The target is Excinuclease ABC subunit A from Gammaproteobacteria, possibly a single domain of it.

Target sequence: MYDAHAAIERGLSEGILDGSVSFYFGDSEHPEVLEKMGPVQSNKKTNAFNKTDAEACEWAFLGAMKALQARAKQAGANAVINIKSNYRNKEVSDNNRFECGAGTLMAGTAIKGTLAKIR

Starting minibinder: QIYKFEQLIDAIVEAKVKGGKTKKYQVISLDDSFEDDVMVKLLDLETGKYEYITLDLFYEGLDKEDLKVLELFN

Folding the sequences together gives this model.
Amino acid sequence: MYDAHAAIERGLSEGILDGSVSFYFGDSEHPEVLEKMGPVQSNKKTNAFNKTDAEACEWAFLGAMKALQARAKQAGANAVINIKSNYRNKEVSDNNRFECGAGTLMAGTAIKGTLAKIR
Amino acid sequence: QIYKFEQLIDAIVEAKVKGGKTKKYQVISLDDSFEDDVMVKLLDLETGKYEYITLDLFYEGLDKEDLKVLELFN
């Protein structure tokens, strides 16, 4: 398991994420949900060339989060709530961490959640 | 250099991996049996085991020189 919030912070600082969509993991508290706008998921892979397992996994995760951000914006959502890992179709819910499979040549992660408008 | 995949069958490639190390692989085939991705099947020449990378990441590796072709046979 890898730190989701540290990865998101890096994504924001590097412009991979633009801050327009808020992300809530597991059963973390969030503002009132005004409208749930359906399930969303993204499965992403990235190369592991010249990378530690943690580095490769962070990049795969940020790729998935960027995809969730894009889907939220397209739907008019401002948040993705109840985010959990779904690597190899195994749901793992953690408020702070994500699951990732790291190999010699590539890493992969799978992320799912619910698109929402929150207050 | 842009290679068509057919040119790369049986080729020996070298990959930059973690720890500043490199590993050599033989390109075996494409495997399109995976749900969402076409995979390149590689033989790890040190261990004799198969490893997989998506076709798009394989070509990205060649383009960025994180993979390089050492020998061609086609």

Nothing here was measured in an experiment: all structures and binding effects are computational predictions.

The first candidate put asparagine in place of the binder's Lys16, glutamate in place of Asp56 and asparagine in place of Asp66. Together they boosted predicted binding, and this became the running best. On the first strand, Asn16 kept a backbone hydrogen bond to the target's Asn50 but lost lysine's packing there. Loop residue Asn66 still met the target's Phe49 and Asn50, while helical Glu56 made no lasting contact, leaving the gain unexplained.

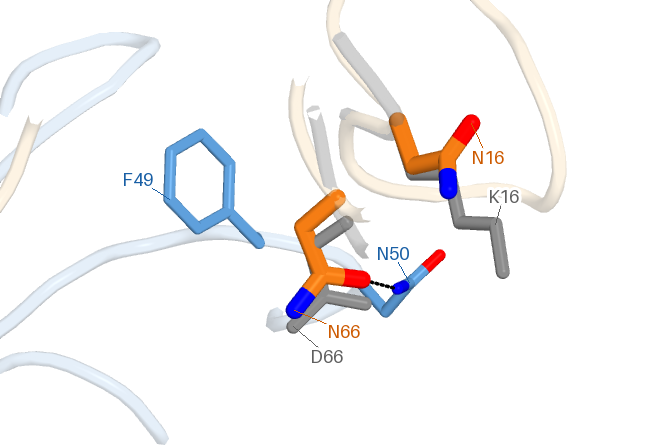
Asn16 and Asn66 near the target's Phe49 and Asn50, with old side chains gray, new ones orange and target residues blue. Each close-up shows one of several predicted models, with close polar atoms joined by dashes; the text follows the consensus of the predictions, so the two can differ.

Next came glutamate in place of Leu42, arginine in place of Glu51 and phenylalanine in place of Leu67. Against the running best, this variant lost heavily on predicted affinity, and no reliable complex emerged. Strand residues Leu42 and Glu51 had only grazed the target, while Leu67 had rested on its Phe49. A charge replacing Leu42 may have disturbed the binder's fold, though the culprit is unknown.

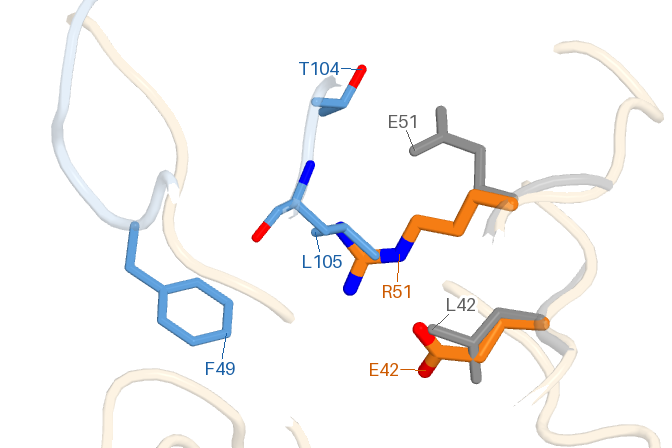
Arg51 and Glu42 laid onto the earlier pose, with the target's Phe49, Thr104 and Leu105.

With lysine in place of Glu14, predicted binding was preserved and the running best stayed. Neither side chain at this first-strand position held on to the target, which probably made the charge reversal harmless.

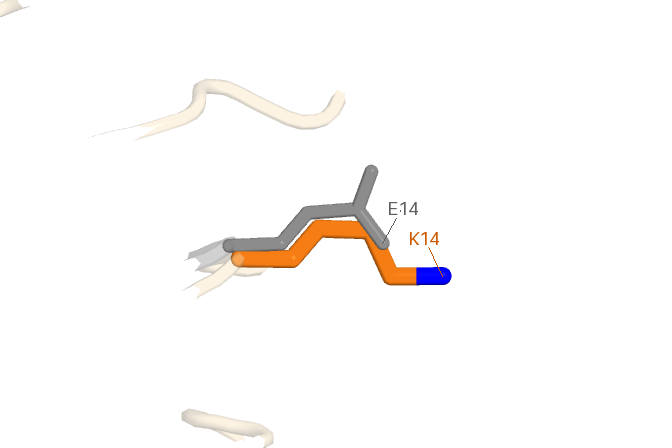
Lysine in place of Glu14, with no target residue close enough to draw.

Swapped into the running best, alanine in place of Leu67 impaired predicted binding. Leucine had reached from the fifth strand to the target's Phe49, and alanine fell short. The binder's Ala15 picked up contact with that ring, but apparently could not replace a larger hydrophobic partner.

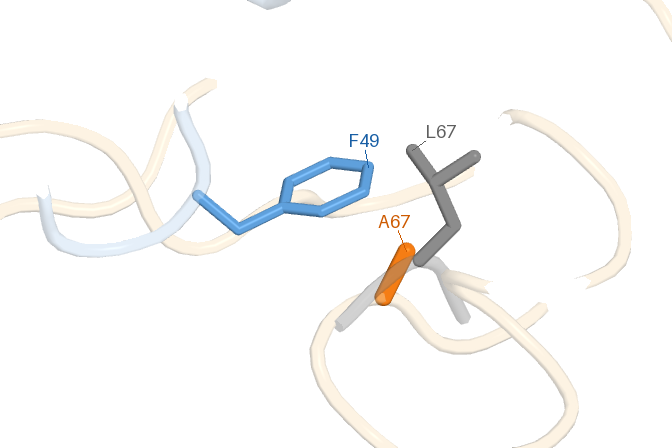
Alanine in place of Leu67 beside the target's Phe49.

The candidate with leucine in place of Val17 lost on computed affinity. This first-strand position still touched the target's Thr104, but the binder's Lys23 no longer did, and Lys18 lost its salt bridge to the target's Asp53. Despite new packing elsewhere, the bigger side chain seemed to unsettle its neighbors.

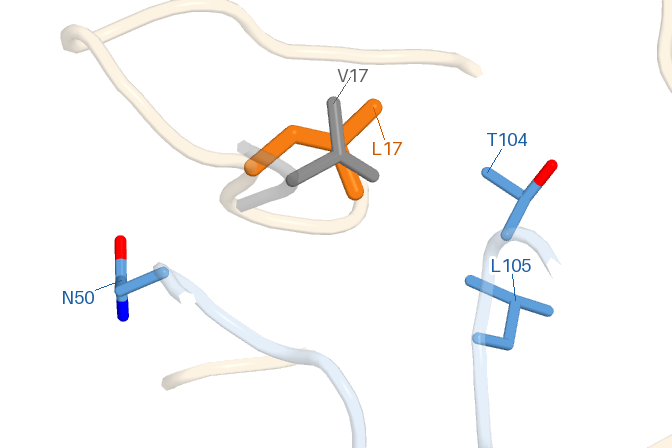
Leucine in place of Val17 near the target's Asn50, Thr104 and Leu105.

Predicted binding was impaired with leucine in place of Lys18, methionine in place of Lys23 and histidine in place of Asn66. Leu18 lay against the target's Lys51 and Thr52 but had no charge to pair with its Asp53. Met23, on the second strand, only brushed the target's Thr104, and His66 gave up the hydrogen bond to its Asn50. Any of these losses could have mattered.

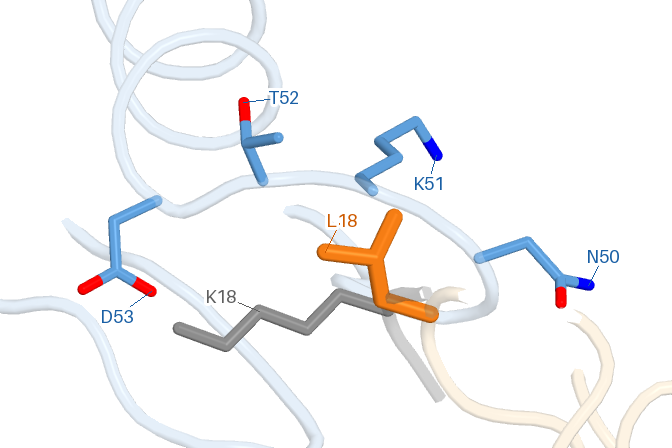
Leucine in place of Lys18 beside target residues Asn50 through Asp53.

Glutamate in place of Lys64 boosted predicted binding and was carried forward. Neither residue at this helix position engaged the target, although the binder's Ile53 gained packing against the target's Leu105. The effect may have been indirect, perhaps a better charge match to a lysine-bearing patch of the target.

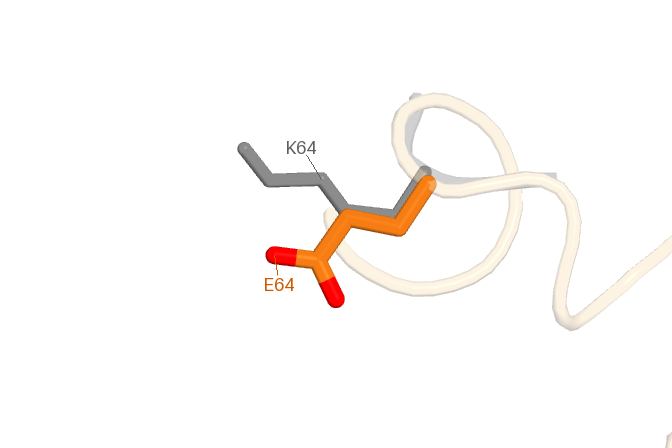
Glutamate in place of Lys64, with no target residue in range.

Another candidate combined glycine in place of Asn16, leucine in place of Glu51 and glutamate in place of Leu67. It fell far behind on predicted affinity, with no dependable binding pose. Flexible glycine could have loosened the strand bonded to the target's Asn50, and glutamate would be a poor substitute for leucine against its Phe49. Glu51 had barely made contact.

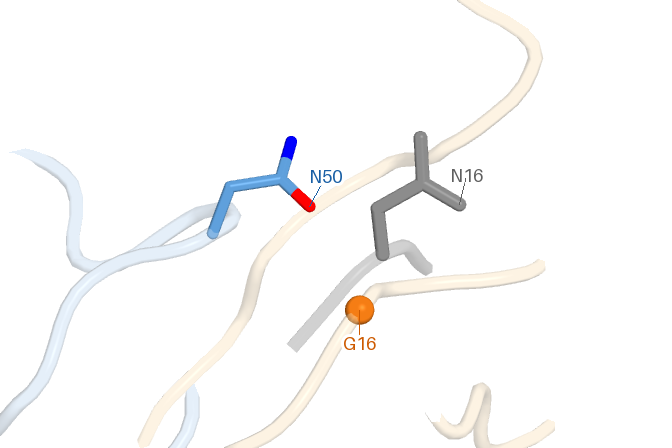
Glycine in place of Asn16, laid onto the earlier pose near the target's Asn50.

Modelled binding was impaired with glutamine in place of Asp37, leucine in place of Met39 and methionine in place of Leu67. At loop position 37, a salt bridge to the target's Lys45 became a neutral hydrogen bond. On the third strand, Met39 had lain against the target's Lys45 and Met106, whereas shorter, branched leucine only grazed Met106. Met67 still reached the target's Phe49, but the binder's Ile53 no longer did.

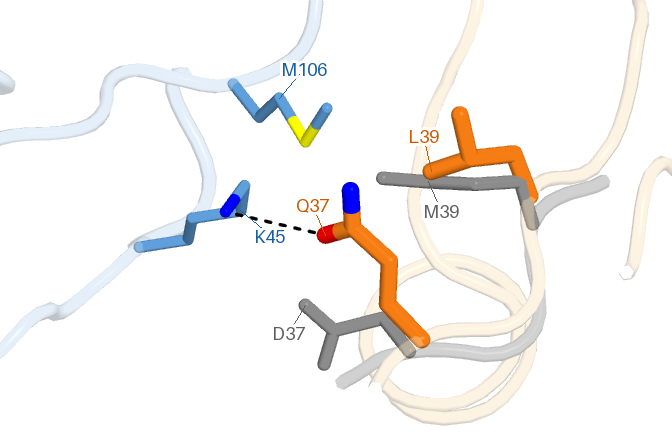
Leu39 and Gln37 beside the target's Lys45 and Met106.

Swapped into the running best, arginine in place of Leu57 sharply impaired predicted binding. From the helix, leucine had nestled against the target's Lys45, Thr46, Asn47 and Met106. Arginine touched Thr46 and hydrogen-bonded to the Lys45 backbone, while the binder's Met39 and Ile53 lost contact with the target's Met106 and Leu105, respectively. A long, charged side chain seemed to disrupt a whole hydrophobic cluster.

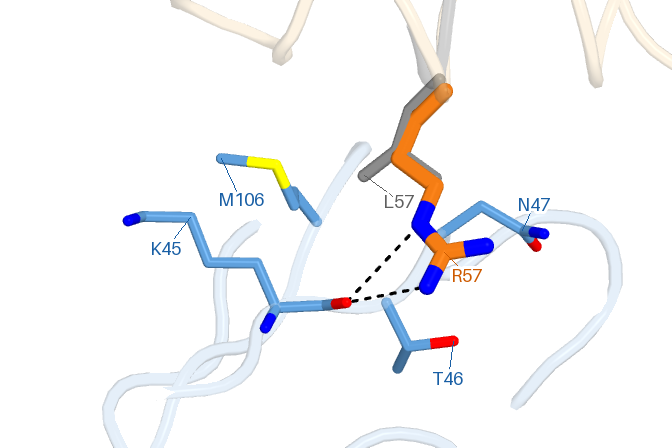
Arginine in place of Leu57 among the target's Lys45, Thr46, Asn47 and Met106.

A variant with lysine in place of Ile2, lysine in place of Glu46 and glycine in place of Glu65 tied on predicted affinity and was not kept. All three sat in loops without steady target contact. The binder's Ile53 slipped off the target's Phe49, at no evident cost.

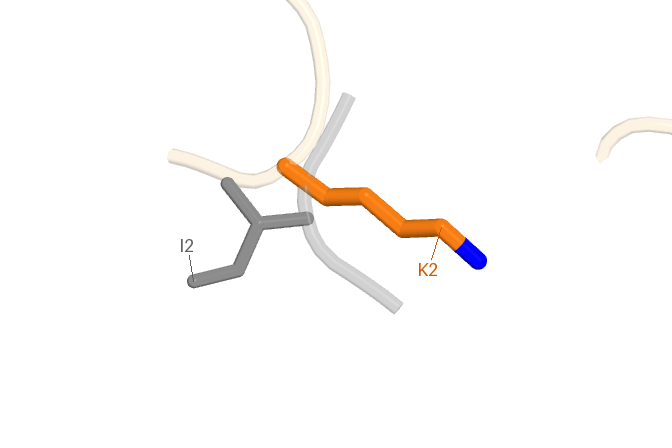
Lysine in place of Ile2, with no target residue nearby to draw.

With glutamine in place of Lys18, asparagine in place of Lys23 and arginine in place of Glu51, predicted binding was impaired. Gln18 kept the packing on the target's Thr52 but not the salt bridge to its Asp53, and shorter Asn23 lost touch with its Thr104. Arg51 remained as marginal as glutamate, making the lysines the likelier explanation.

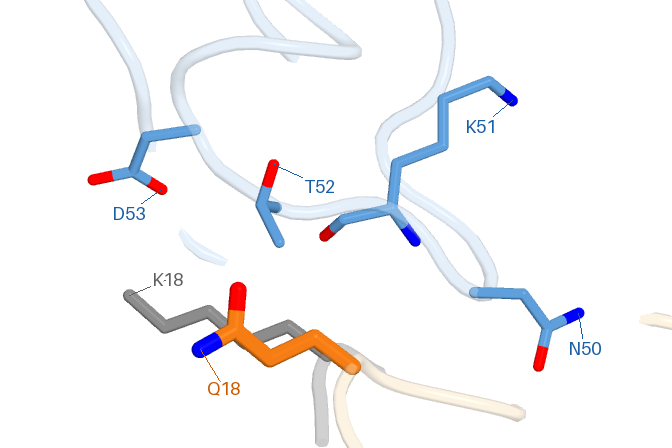
Glutamine in place of Lys18 near the target's Thr52 and Asp53.

Introducing arginine in place of Lys18, arginine in place of Tyr25 and asparagine in place of Glu60 greatly weakened predicted binding. Despite its positive charge, Arg18 did not bridge to the target's Asp53. Arg25, on the second strand, still touched the target's Leu105 and hydrogen-bonded to its Thr104, but the binder's Val17 and Lys23 lost hold of that threonine. In the helix, Asn60 lacked glutamate's hydrogen bond to the target's Asn47.

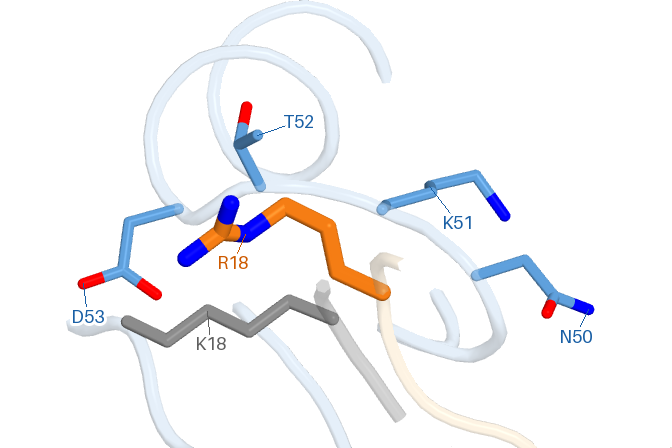
Arginine in place of Lys18 with the target's Lys51, Thr52 and Asp53.

The candidate with arginine in place of Lys68 tied on computed affinity, so the running best stood. The mutation conserved the charge at a fifth-strand position that had no steady contact before or after.

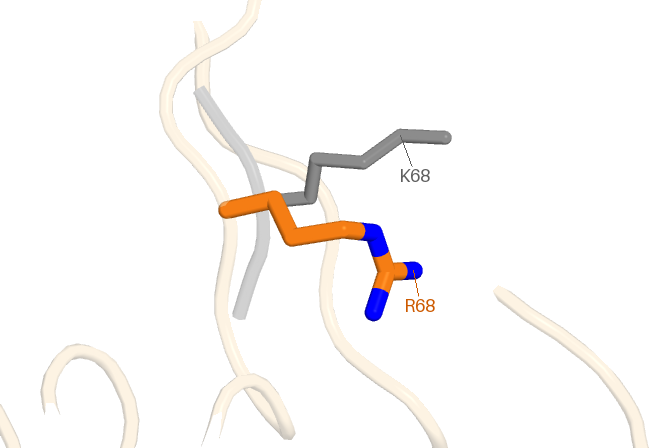
Arginine in place of Lys68, with no target residue close enough to show.

Predicted binding was impaired with phenylalanine in place of Tyr25, histidine in place of Tyr52 and asparagine in place of Leu57. Phe25 kept the packing on the target's Leu105, and His52, on the fourth strand, stayed peripheral. Asn57 retained the target's Thr46 and Asn47 but lost its Lys45 and Met106. As with arginine, a polar residue here plausibly cost useful hydrophobic contact.

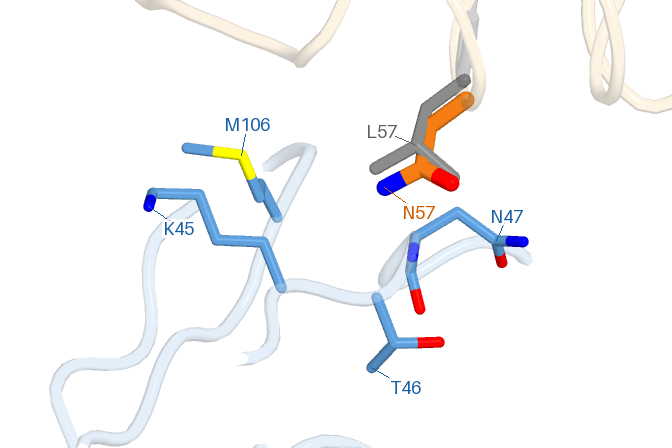
Asparagine in place of Leu57 near the target's Lys45, Thr46, Asn47 and Met106.

Swapping in isoleucine in place of Val13, lysine in place of Glu46 and aspartate in place of Asn66 did not alter predicted binding, and none was kept. Positions 13 and 46 stayed clear of the target, and the binder's Glu60 lost its bond to the target's Asn47. Asp66 met the target's Phe49 and Asn50 just as asparagine had, suggesting that either would serve.

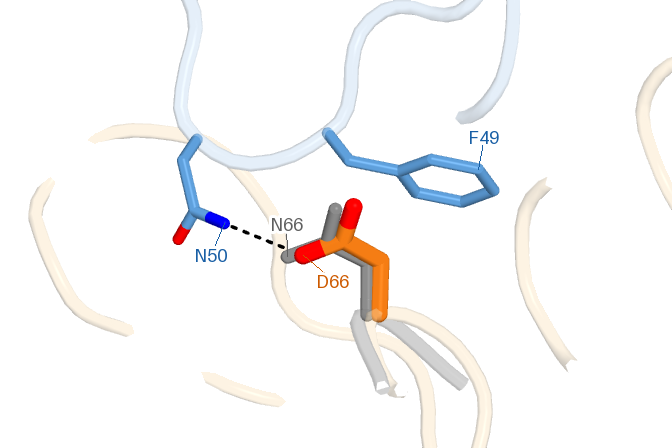
Aspartate in place of Asn66 beside the target's Phe49 and Asn50.

Against the running best, a variant with arginine in place of Asp10, phenylalanine in place of Tyr25 and glutamate in place of Asp36 won on predicted affinity and took over. Glu36 reached from its loop where shorter aspartate had not, hydrogen-bonding to the target's Asn43 and forming a salt bridge with its Lys45. Phe25 covered the target's Thr104 as well as Leu105, and the binder's Glu51 gained hydrogen bonds to Thr104, while Arg10 made no steady contact. These gains apparently outweighed lost contacts with the target's Asn47 and between the binder's Val17 and that threonine, though no mutation can be credited alone.

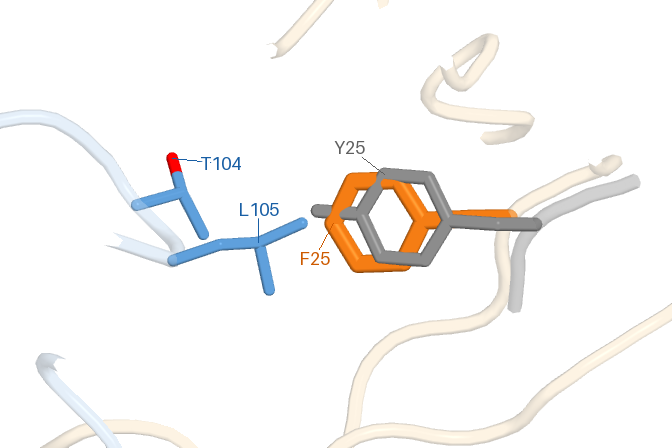
Phenylalanine in place of Tyr25 near the target's Thr104 and Leu105.

With tyrosine in place of Asn16, threonine in place of Asp37 and tyrosine in place of Leu67, predicted binding was severely impaired and no trustworthy pose was found. Threonine could not supply aspartate's salt bridge to the target's Lys45, and the bulky tyrosines may have crowded its Phe49 and Asn50.

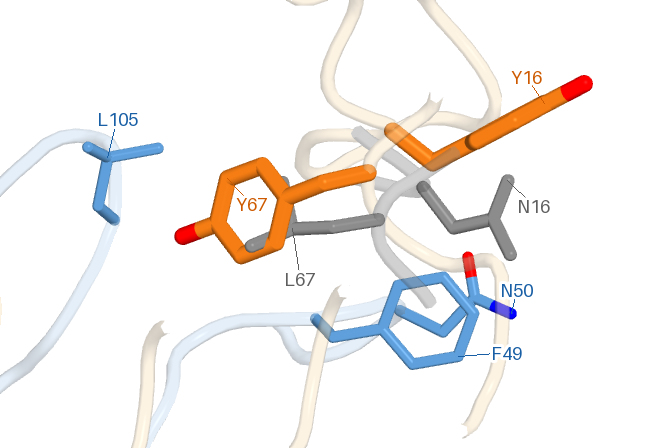
Tyr16 and Tyr67 laid onto the earlier pose, with the target's Phe49, Asn50 and Leu105.

Glutamine in place of Glu51 left predicted binding about the same and was not adopted. From the fourth strand, it still packed against the target's Thr104 and bonded to its backbone, losing only the side-chain hydrogen bond. The negative charge appeared dispensable.

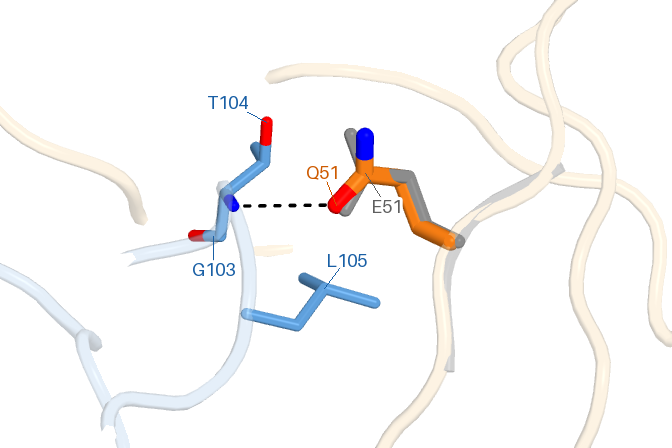
Glutamine in place of Glu51 beside the target's Gly103, Thr104 and Leu105.

The best design overall carried Arg10, Asn16, Phe25, Glu36, Glu56, Glu64 and Asn66. It was predicted to bind far better than the starting design, with a confidently modelled interface.

Final minibinder: QIYKFEQLIRAIVEANVKGGKTKKFQVISLDDSFEEDVMVKLLDLETGKYEYITLELFYEGLDEENLKVLELFN

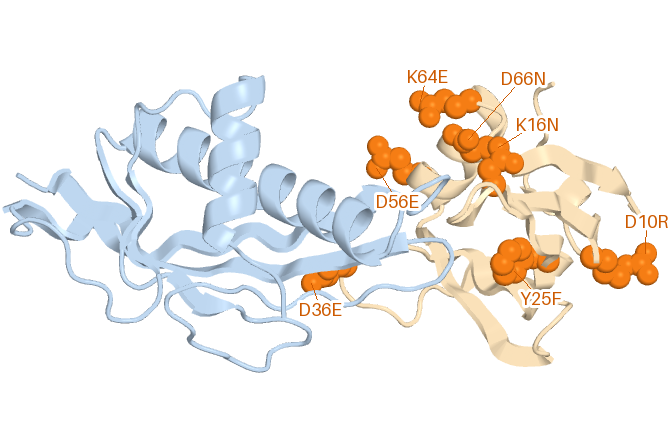
The final complex, with the target pale blue, the binder pale orange and side chains that differ from the start as orange spheres.

For this target, the predictions favor a hydrophobic center. The binder's Leu57 and Met39 lay against the target's Lys45 and Met106, Leu67 against its Phe49, Phe25 against its Thr104 and Leu105, and Ile53 against its Phe49, Leu105 and Met106. The two leucines had the clearest support, since each was mutated alone.

Around that center, the predictions favor acidic residues at binder positions 36 and 37 facing the target's Lys45, and lysines at 18 and 23 for its Asp53 and Thr104. Position 16 supplied a backbone hydrogen bond to the target's Asn50, with asparagine or aspartate at 66 bonding to the same residue. Glutamate or glutamine suited position 51, and glutamate beat lysine at 64 without touching the target.

The predictions argue against polar residues at 57, alanine at 67 and enlarging Val17 to leucine. Replacing Lys18 or Asp37, or putting a charged or aromatic residue at 67, also went with weaker predicted binding, though only in combination with other mutations.